Client: My target is a putative bacterial esterase: MGHIGIEFIEKGSDFLRATLPVDQRTVQPMGILHGGASVVLAETLGSVASHLAIDDTHYAVGLEINANHIKSAREGLVTGMVTTVHLGKRTHVWDISIRNGKNQLICVSRLTMAILVVS

My starting minibinder is: MSREKVEEAKREVVDLAEEIGDPVVLGIVEAFVRFMDELTEEGKLEKAYVLLLDFLANLERYHASLQ

Predicted structure:
Amino acid sequence: MGHIGIEFIEKGSDFLRATLPVDQRTVQPMGILHGGASVVLAETLGSVASHLAIDDTHYAVGLEINANHIKSAREGLVTGMVTTVHLGKRTHVWDISIRNGKNQLICVSRLTMAILVVS
Amino acid sequence: MSREKVEEAKREVVDLAEEIGDPVVLGIVEAFVRFMDELTEEGKLEKAYVLLLDFLANLERYHASLQ
Repeated sequence: MGHIGIEFIEKGSDFLRATLPVDQRTVQPMGILHGGASVVLAETLGSVASHLAIDDTHYAVGLEINANHIKSAREGLVTGMVTTVHLGKRTHVWDISIRNGKNQLICVSRLTMAILVVS
Repeated sequence: MSREKVEEAKREVVDLAEEIGDPVVLGIVEAFVRFMDELTEEGKLEKAYVLLLDFLANLERYHASLQ
């Protein structure tokens, strides 16, 4: 029995896969993963991906995100796939796709992160 | 990095999510906070703090887009 939340189900050197259930447990009256929420999810996944790719002497902050909303998700599990476009010393660029349980595309996004020194 | 600063940032994220009132966003925030709690348990307070601040900024942009 798990809590509703992001689950990191697969990691590689240049990709990250995570799921978020869209069901009764995450839901009030609407229960719909809409375009705005898809962007929040995409940016969250990309930020975590950058965090996993850098050491503790650096941090990542979002510079820009764009997104195209293809389809709404009403119920079921959605899966975000984060893949590397660019992993530079000062900039990461991530491709994010969000798909439903039928593997249909819900949202595509590109996220740019600035990589900065902590201290 | 103090645990107090991490908890303060976490509180700000939760407060903003409640102000927004989107139940899907609240679910995303809950999952994110749990991940931050895992980082904190691993002693990675600075990473948790920075991620929380970045998430807060993202959430503020979302909130502004609703205006």

How does it sit?

Consultant: The binder's second helix lays V24, I28, F32 and F35 along a target helix bearing A37, V40, T44 and V48. Its third helix adds polar contacts: K47 pairs with target D56, D54 hydrogen-bonds to target S47, and R61 pairs with target E43. All structures and binding changes here are computed predictions, not measurements.

Client: Is it correct that the L51A candidate outperforms the starting design?

Consultant: No, predicted binding is on par, so leucine stays. In the third helix it rests against target H51, which alanine hardly reaches. Its bulk seems dispensable, perhaps because new contacts with target L52 and I54 compensate.

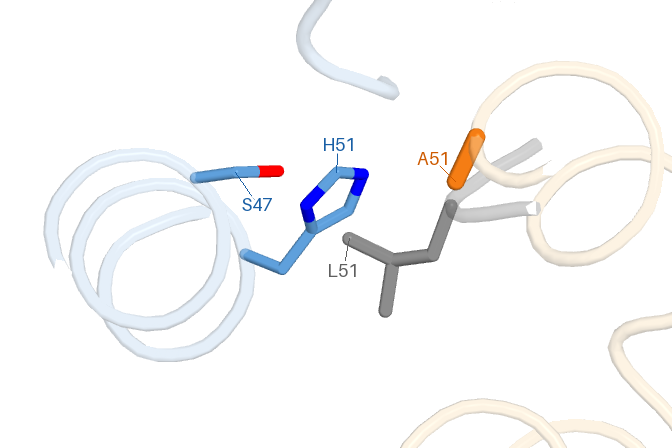
L51A beside target S47 and H51, with the old side chain gray, the new one orange and target residues blue. Throughout, dashed lines are the polar contacts of just the one model drawn; the discussion ignores those that don't recur across predictions.

Client: Up, down or flat: how does A31G affect binding?

Consultant: Up, in the prediction, making this the best design so far. Alanine presses on target loop residue I6, while glycine only grazes it. Losing the methyl may let the second helix approach, since binder G27 gains a backbone-to-backbone hydrogen bond with that same residue.

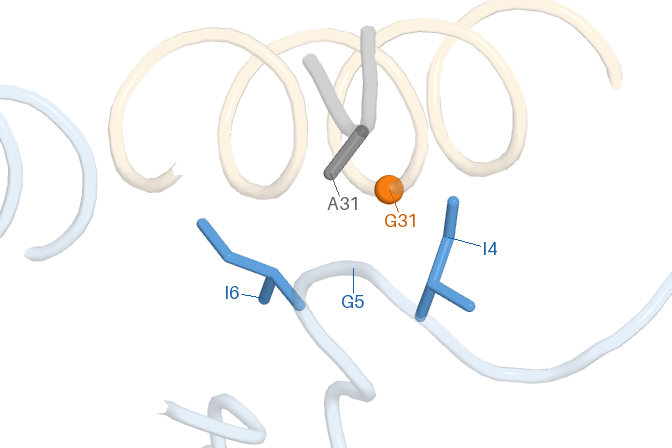
A31G beside target I4, G5 and I6.

Client: I'm thinking about K47Y. Worth it?

Consultant: Probably not; binding is predicted to fall. Lysine hydrogen-bonds to the target backbone and forms a salt bridge with target D56. Tyrosine also finds backbone partners in that acidic loop, but gives up the charge pairing, which likely explains the loss.

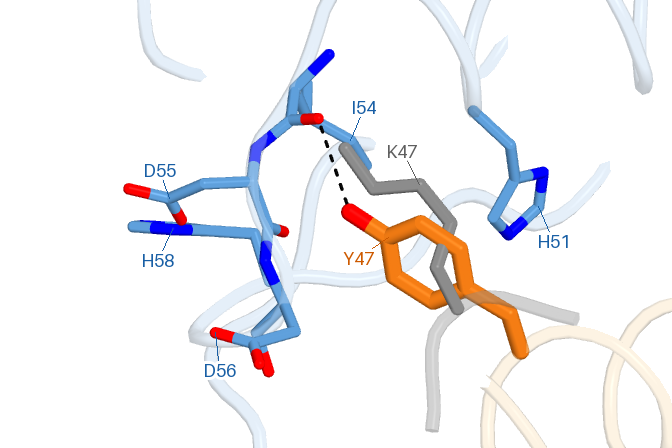
K47Y beside target H51, I54, D55 and D56.

Client: Does Y62N compromise binding relative to the best design so far?

Consultant: No, it is predicted to match it, and tyrosine stays. Late in the third helix, the ring covers target H34, G36 and V40. Asparagine keeps only the last, but binder L66 settles against target G36 and A37, possibly making up the difference.

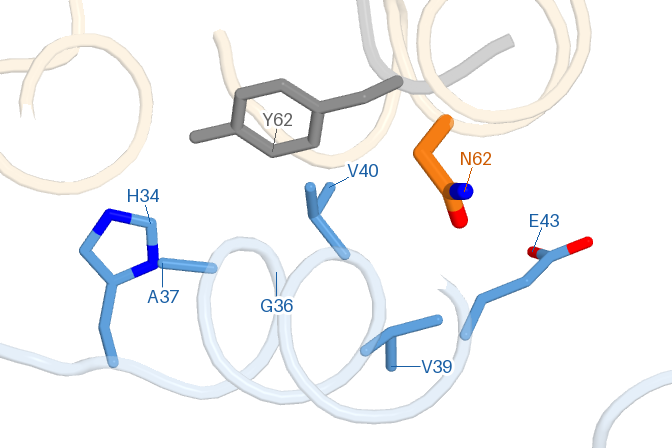
Y62N beside target H34, G36, A37 and V40.

Client: Were the binder to carry D54E, how would it fare?

Consultant: Likely on par, so aspartate remains. Both acids hydrogen-bond to target S47 and the backbone of target G62. Glutamate also touches target V61, but brings its charge near target E43, with no net gain predicted.

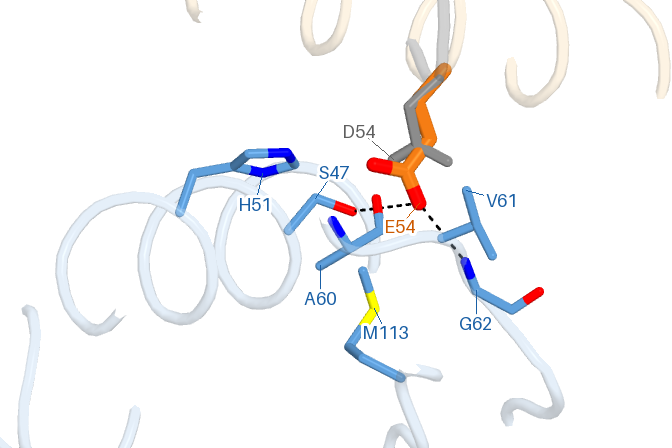
D54E beside target S47, V61 and G62.

Client: Is it fair to say the F35L candidate beats the best design so far?

Consultant: No, modelled binding is about equal, and it isn't kept. Phenylalanine meets a hydrophobic patch of target F8, V48 and L52. The smaller leucine still reaches the first two, which apparently suffices.

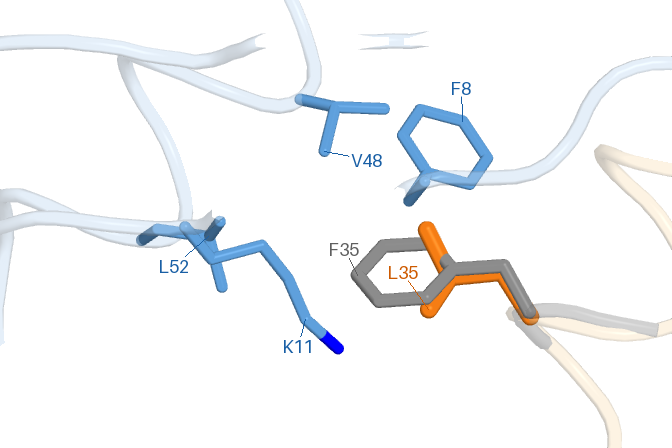
F35L beside target F8, V48 and L52.

Client: Does L51E move binding up, down or nowhere?

Consultant: Far down, by prediction. Leucine's packing against target S47 and H51 gives way to a hydrogen bond with that serine. Since alanine is tolerated, the likely problem is the cost of partly burying a charge, more than the lost packing.

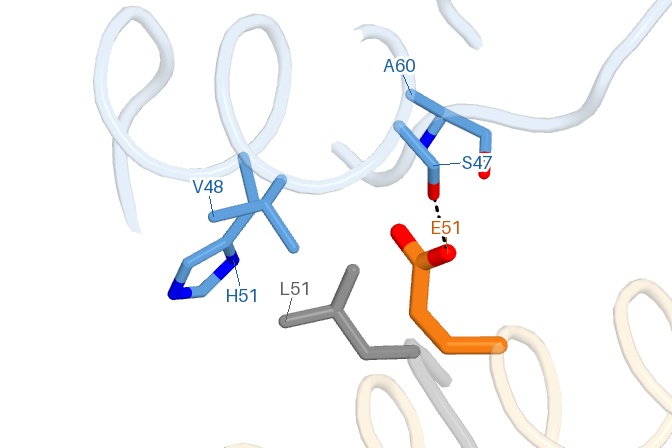
L51E beside target S47, V48 and H51.

Client: Would F55E be worthwhile?

Consultant: Probably, yes. A gain is predicted, and it carries forward. In the third helix, phenylalanine simply leans on target T44, whereas glutamate both packs there and hydrogen-bonds to it. Binder N58 gains a bond to the same threonine, suggesting that its hydroxyl favors polar partners.

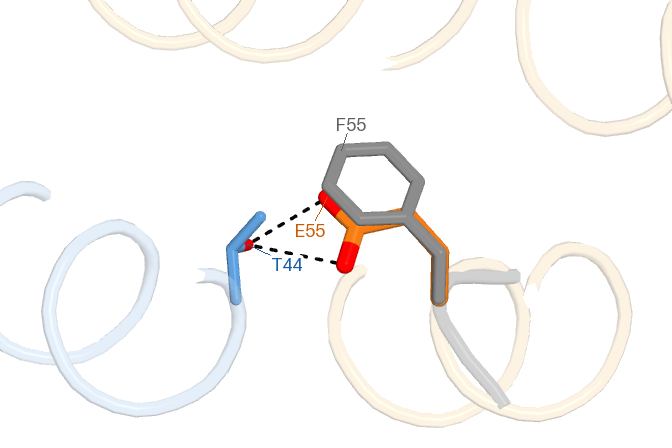
F55E beside target T44.

Client: Does R34T weaken binding?

Consultant: No, the prediction is level, so arginine stays. From the second helix it touches target H3 and bonds to the backbone of target I4. Threonine makes no lasting contact, though new packing elsewhere on target H51 and D56 may offset that.

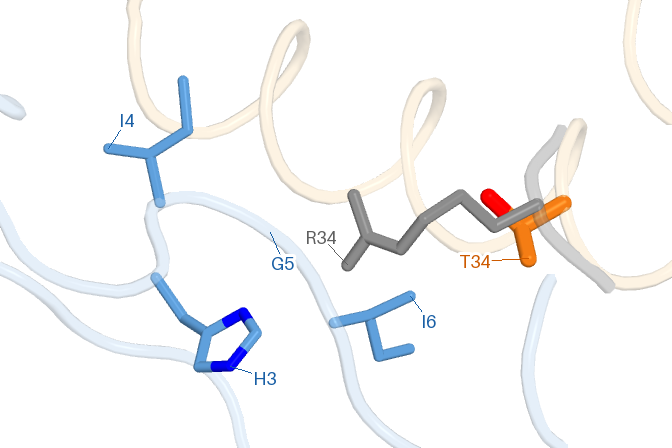
R34T beside target H3 and I4.

Client: How would a candidate with E38Q fare?

Consultant: Likely the same as the best design so far, which stands. The binder's glutamate only brushes target K11, and glutamine has no stable partner, so removing the charge seems to sacrifice little.

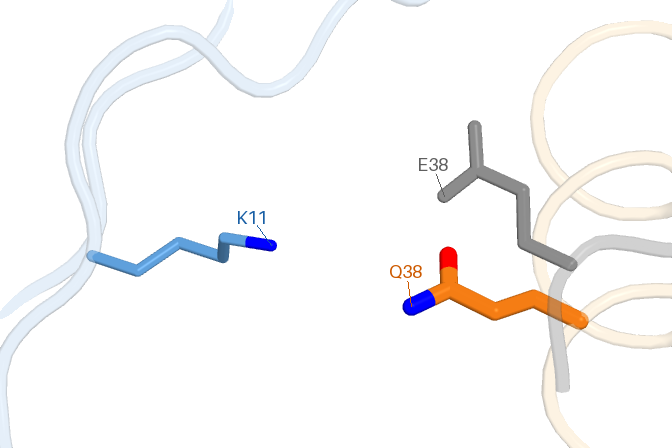
E38Q beside target K11.

Client: Is it correct that F35Y outperforms the best design so far?

Consultant: Yes, it is predicted to bind better, and it is kept. Both rings lie against target F8 and V48. Tyrosine adds a hydroxyl, but no new hydrogen bond appears, so the contacts don't explain the gain.

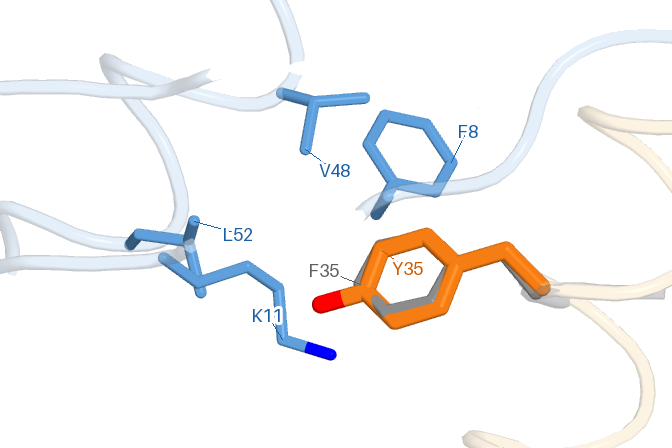
F35Y beside target F8, K11 and V48.

Client: Up, down or flat for Y62L?

Consultant: Sharply down, in the prediction. Leucine touches target G36 and V40 just as tyrosine does, so local contacts don't account for it. Binder V24 loses target G31 and L33, and binder I28 loses target I6. Given that asparagine is tolerated in an earlier design, leucine may be disturbing how the binder sits.

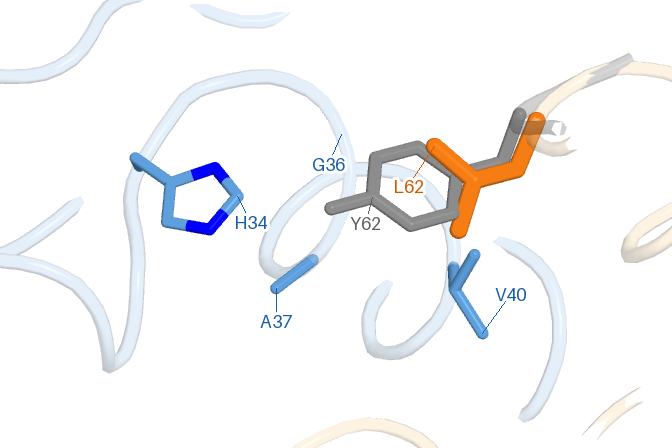
Y62L beside target G36 and V40.

Client: What about V50Y? Worth making?

Consultant: Probably, yes. Stronger binding is expected, and this becomes the best design so far. Valine, in the third helix, contacts target H51 and Y59. Tyrosine keeps the latter and extends to target V118, so the larger ring plausibly covers surface beyond valine's reach.

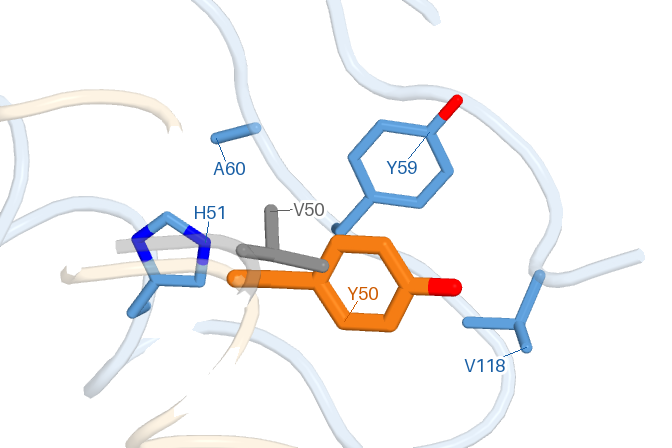
V50Y beside target H51, Y59 and V118.

Client: Does D54R compromise binding?

Consultant: Yes, it is predicted to. Arginine replaces a like-charge approach to target E43 with a salt bridge, yet loses the hydrogen bonds to target S47 and G62. Binder N58 also loses its bond to target E43. Aspartate and glutamate both hold the serine and backbone bonds, which seem to outweigh the new charge pair.

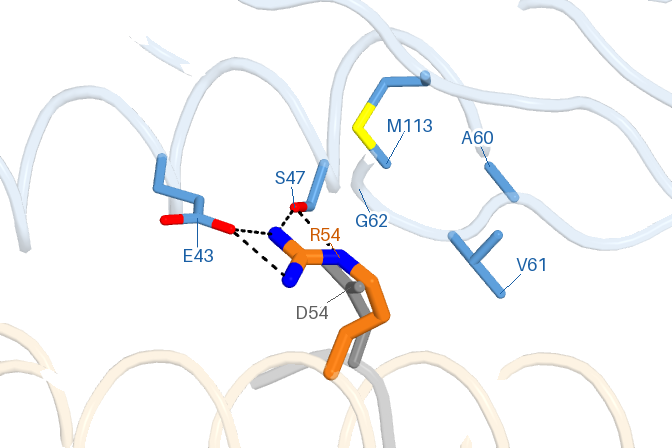
D54R beside target E43, S47, V61 and G62.

Client: Were the binder to carry L26K, how would it compare?

Consultant: Likely on par, and it isn't adopted. Neither side chain engages the target steadily from this second-helix position, which is probably why the added charge matters little.

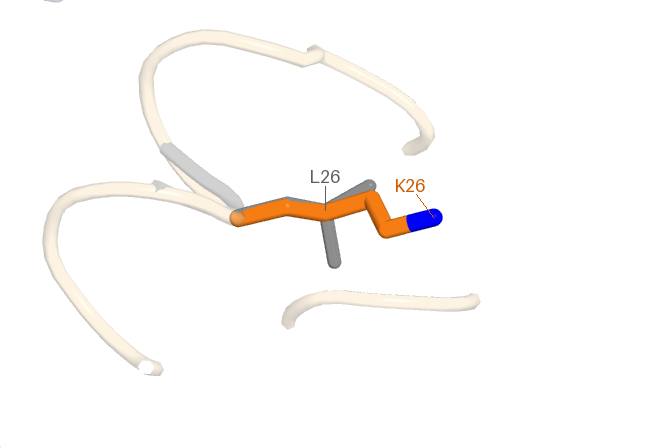
L26K, with no target residue near enough to be drawn.

Client: Can I say the L59A candidate beats the best design so far?

Consultant: No, computed binding is similar, so leucine stays. It only skims target V40 from the third helix, and alanine falls out of contact, so there seems little packing to lose.

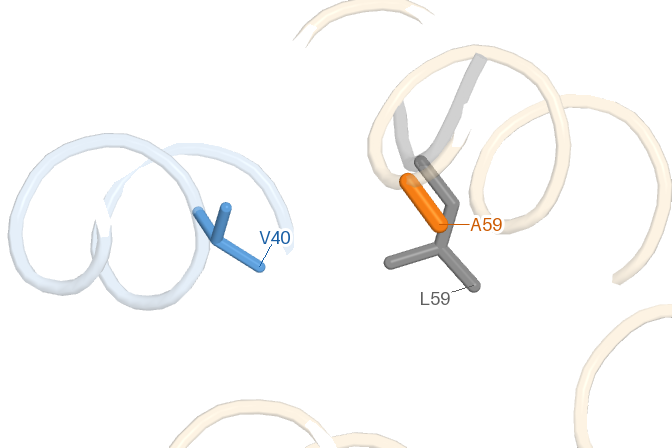
L59A beside target V40.

Client: Which way does I28Y move binding, if at all?

Consultant: Steeply down, by prediction. Isoleucine nestles among target L20, V40, L41 and T44. The tyrosine candidate cannot be placed reliably on the target, so its contacts are unknown. My inference is that the bulky, polar-tipped ring doesn't fit this mostly hydrophobic pocket.

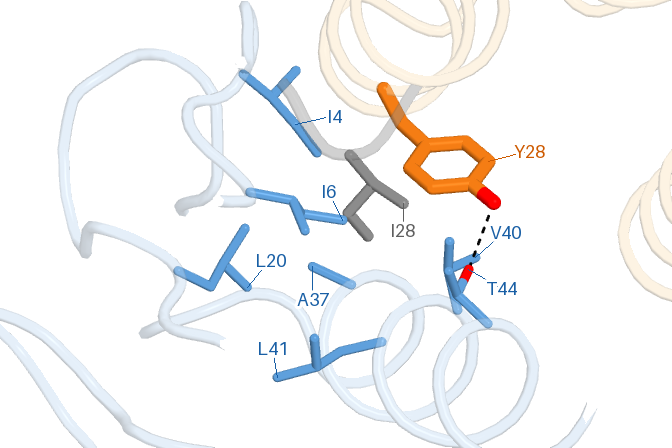
I28Y beside target L20, V40, L41 and T44.

Client: Is the F32L substitution worth it?

Consultant: Not for binding; no change is expected, and phenylalanine remains. Its ring rests on target T44 and V48, which leucine scarcely reaches, suggesting that close packing here is not essential.

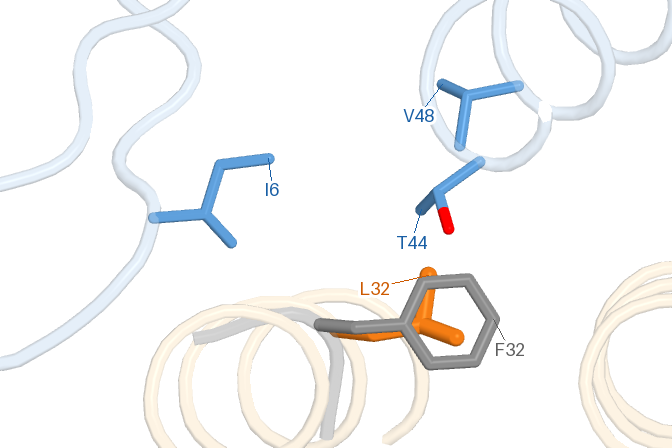
F32L beside target T44 and V48.

Client: Which design is best overall?

Consultant: The one combining A31G, F35Y, V50Y and F55E, predicted to bind far better than the start, with a confidently modelled interface: MSREKVEEAKREVVDLAEEIGDPVVLGIVEGFVRYMDELTEEGKLEKAYYLLLDELANLERYHASLQ

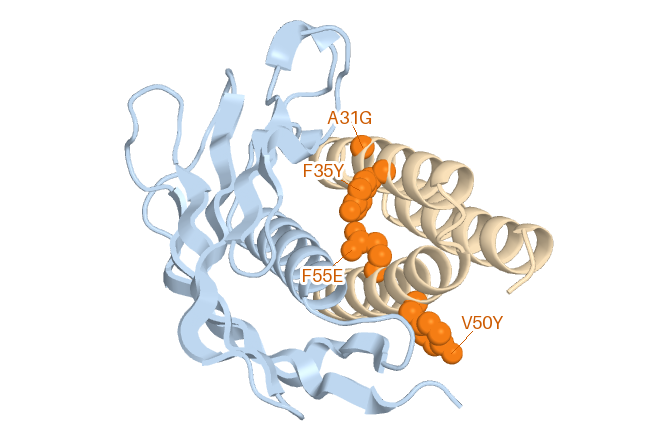
The final complex, with the target pale blue, the binder pale orange and side chains that differ from the start as orange spheres.

Client: So what does this target want from a binder?

Consultant: On the binder's second helix, the predictions favor isoleucine at 28 in the hydrophobic pocket, glycine at 31 beside the target's I6 loop, and tyrosine at 35 against target F8 and V48.

On the third helix, they favor lysine at 47 facing target D56, tyrosine at 50 spanning target Y59 and V118, an acid at 54 bonding to target S47 and G62, and glutamate at 55 bonding to target T44. Binder N58 and R61 complete that polar network at target E43.

They disfavor tyrosine at binder positions 28 and 47, glutamate at 51, arginine at 54 and leucine at 62, while 26, 32, 34, 38 and 59 tolerate the substitutions tried. Tolerating one side chain doesn't make a position free: 51 accepts alanine and 62 accepts asparagine, yet a different choice at either brings a large predicted loss.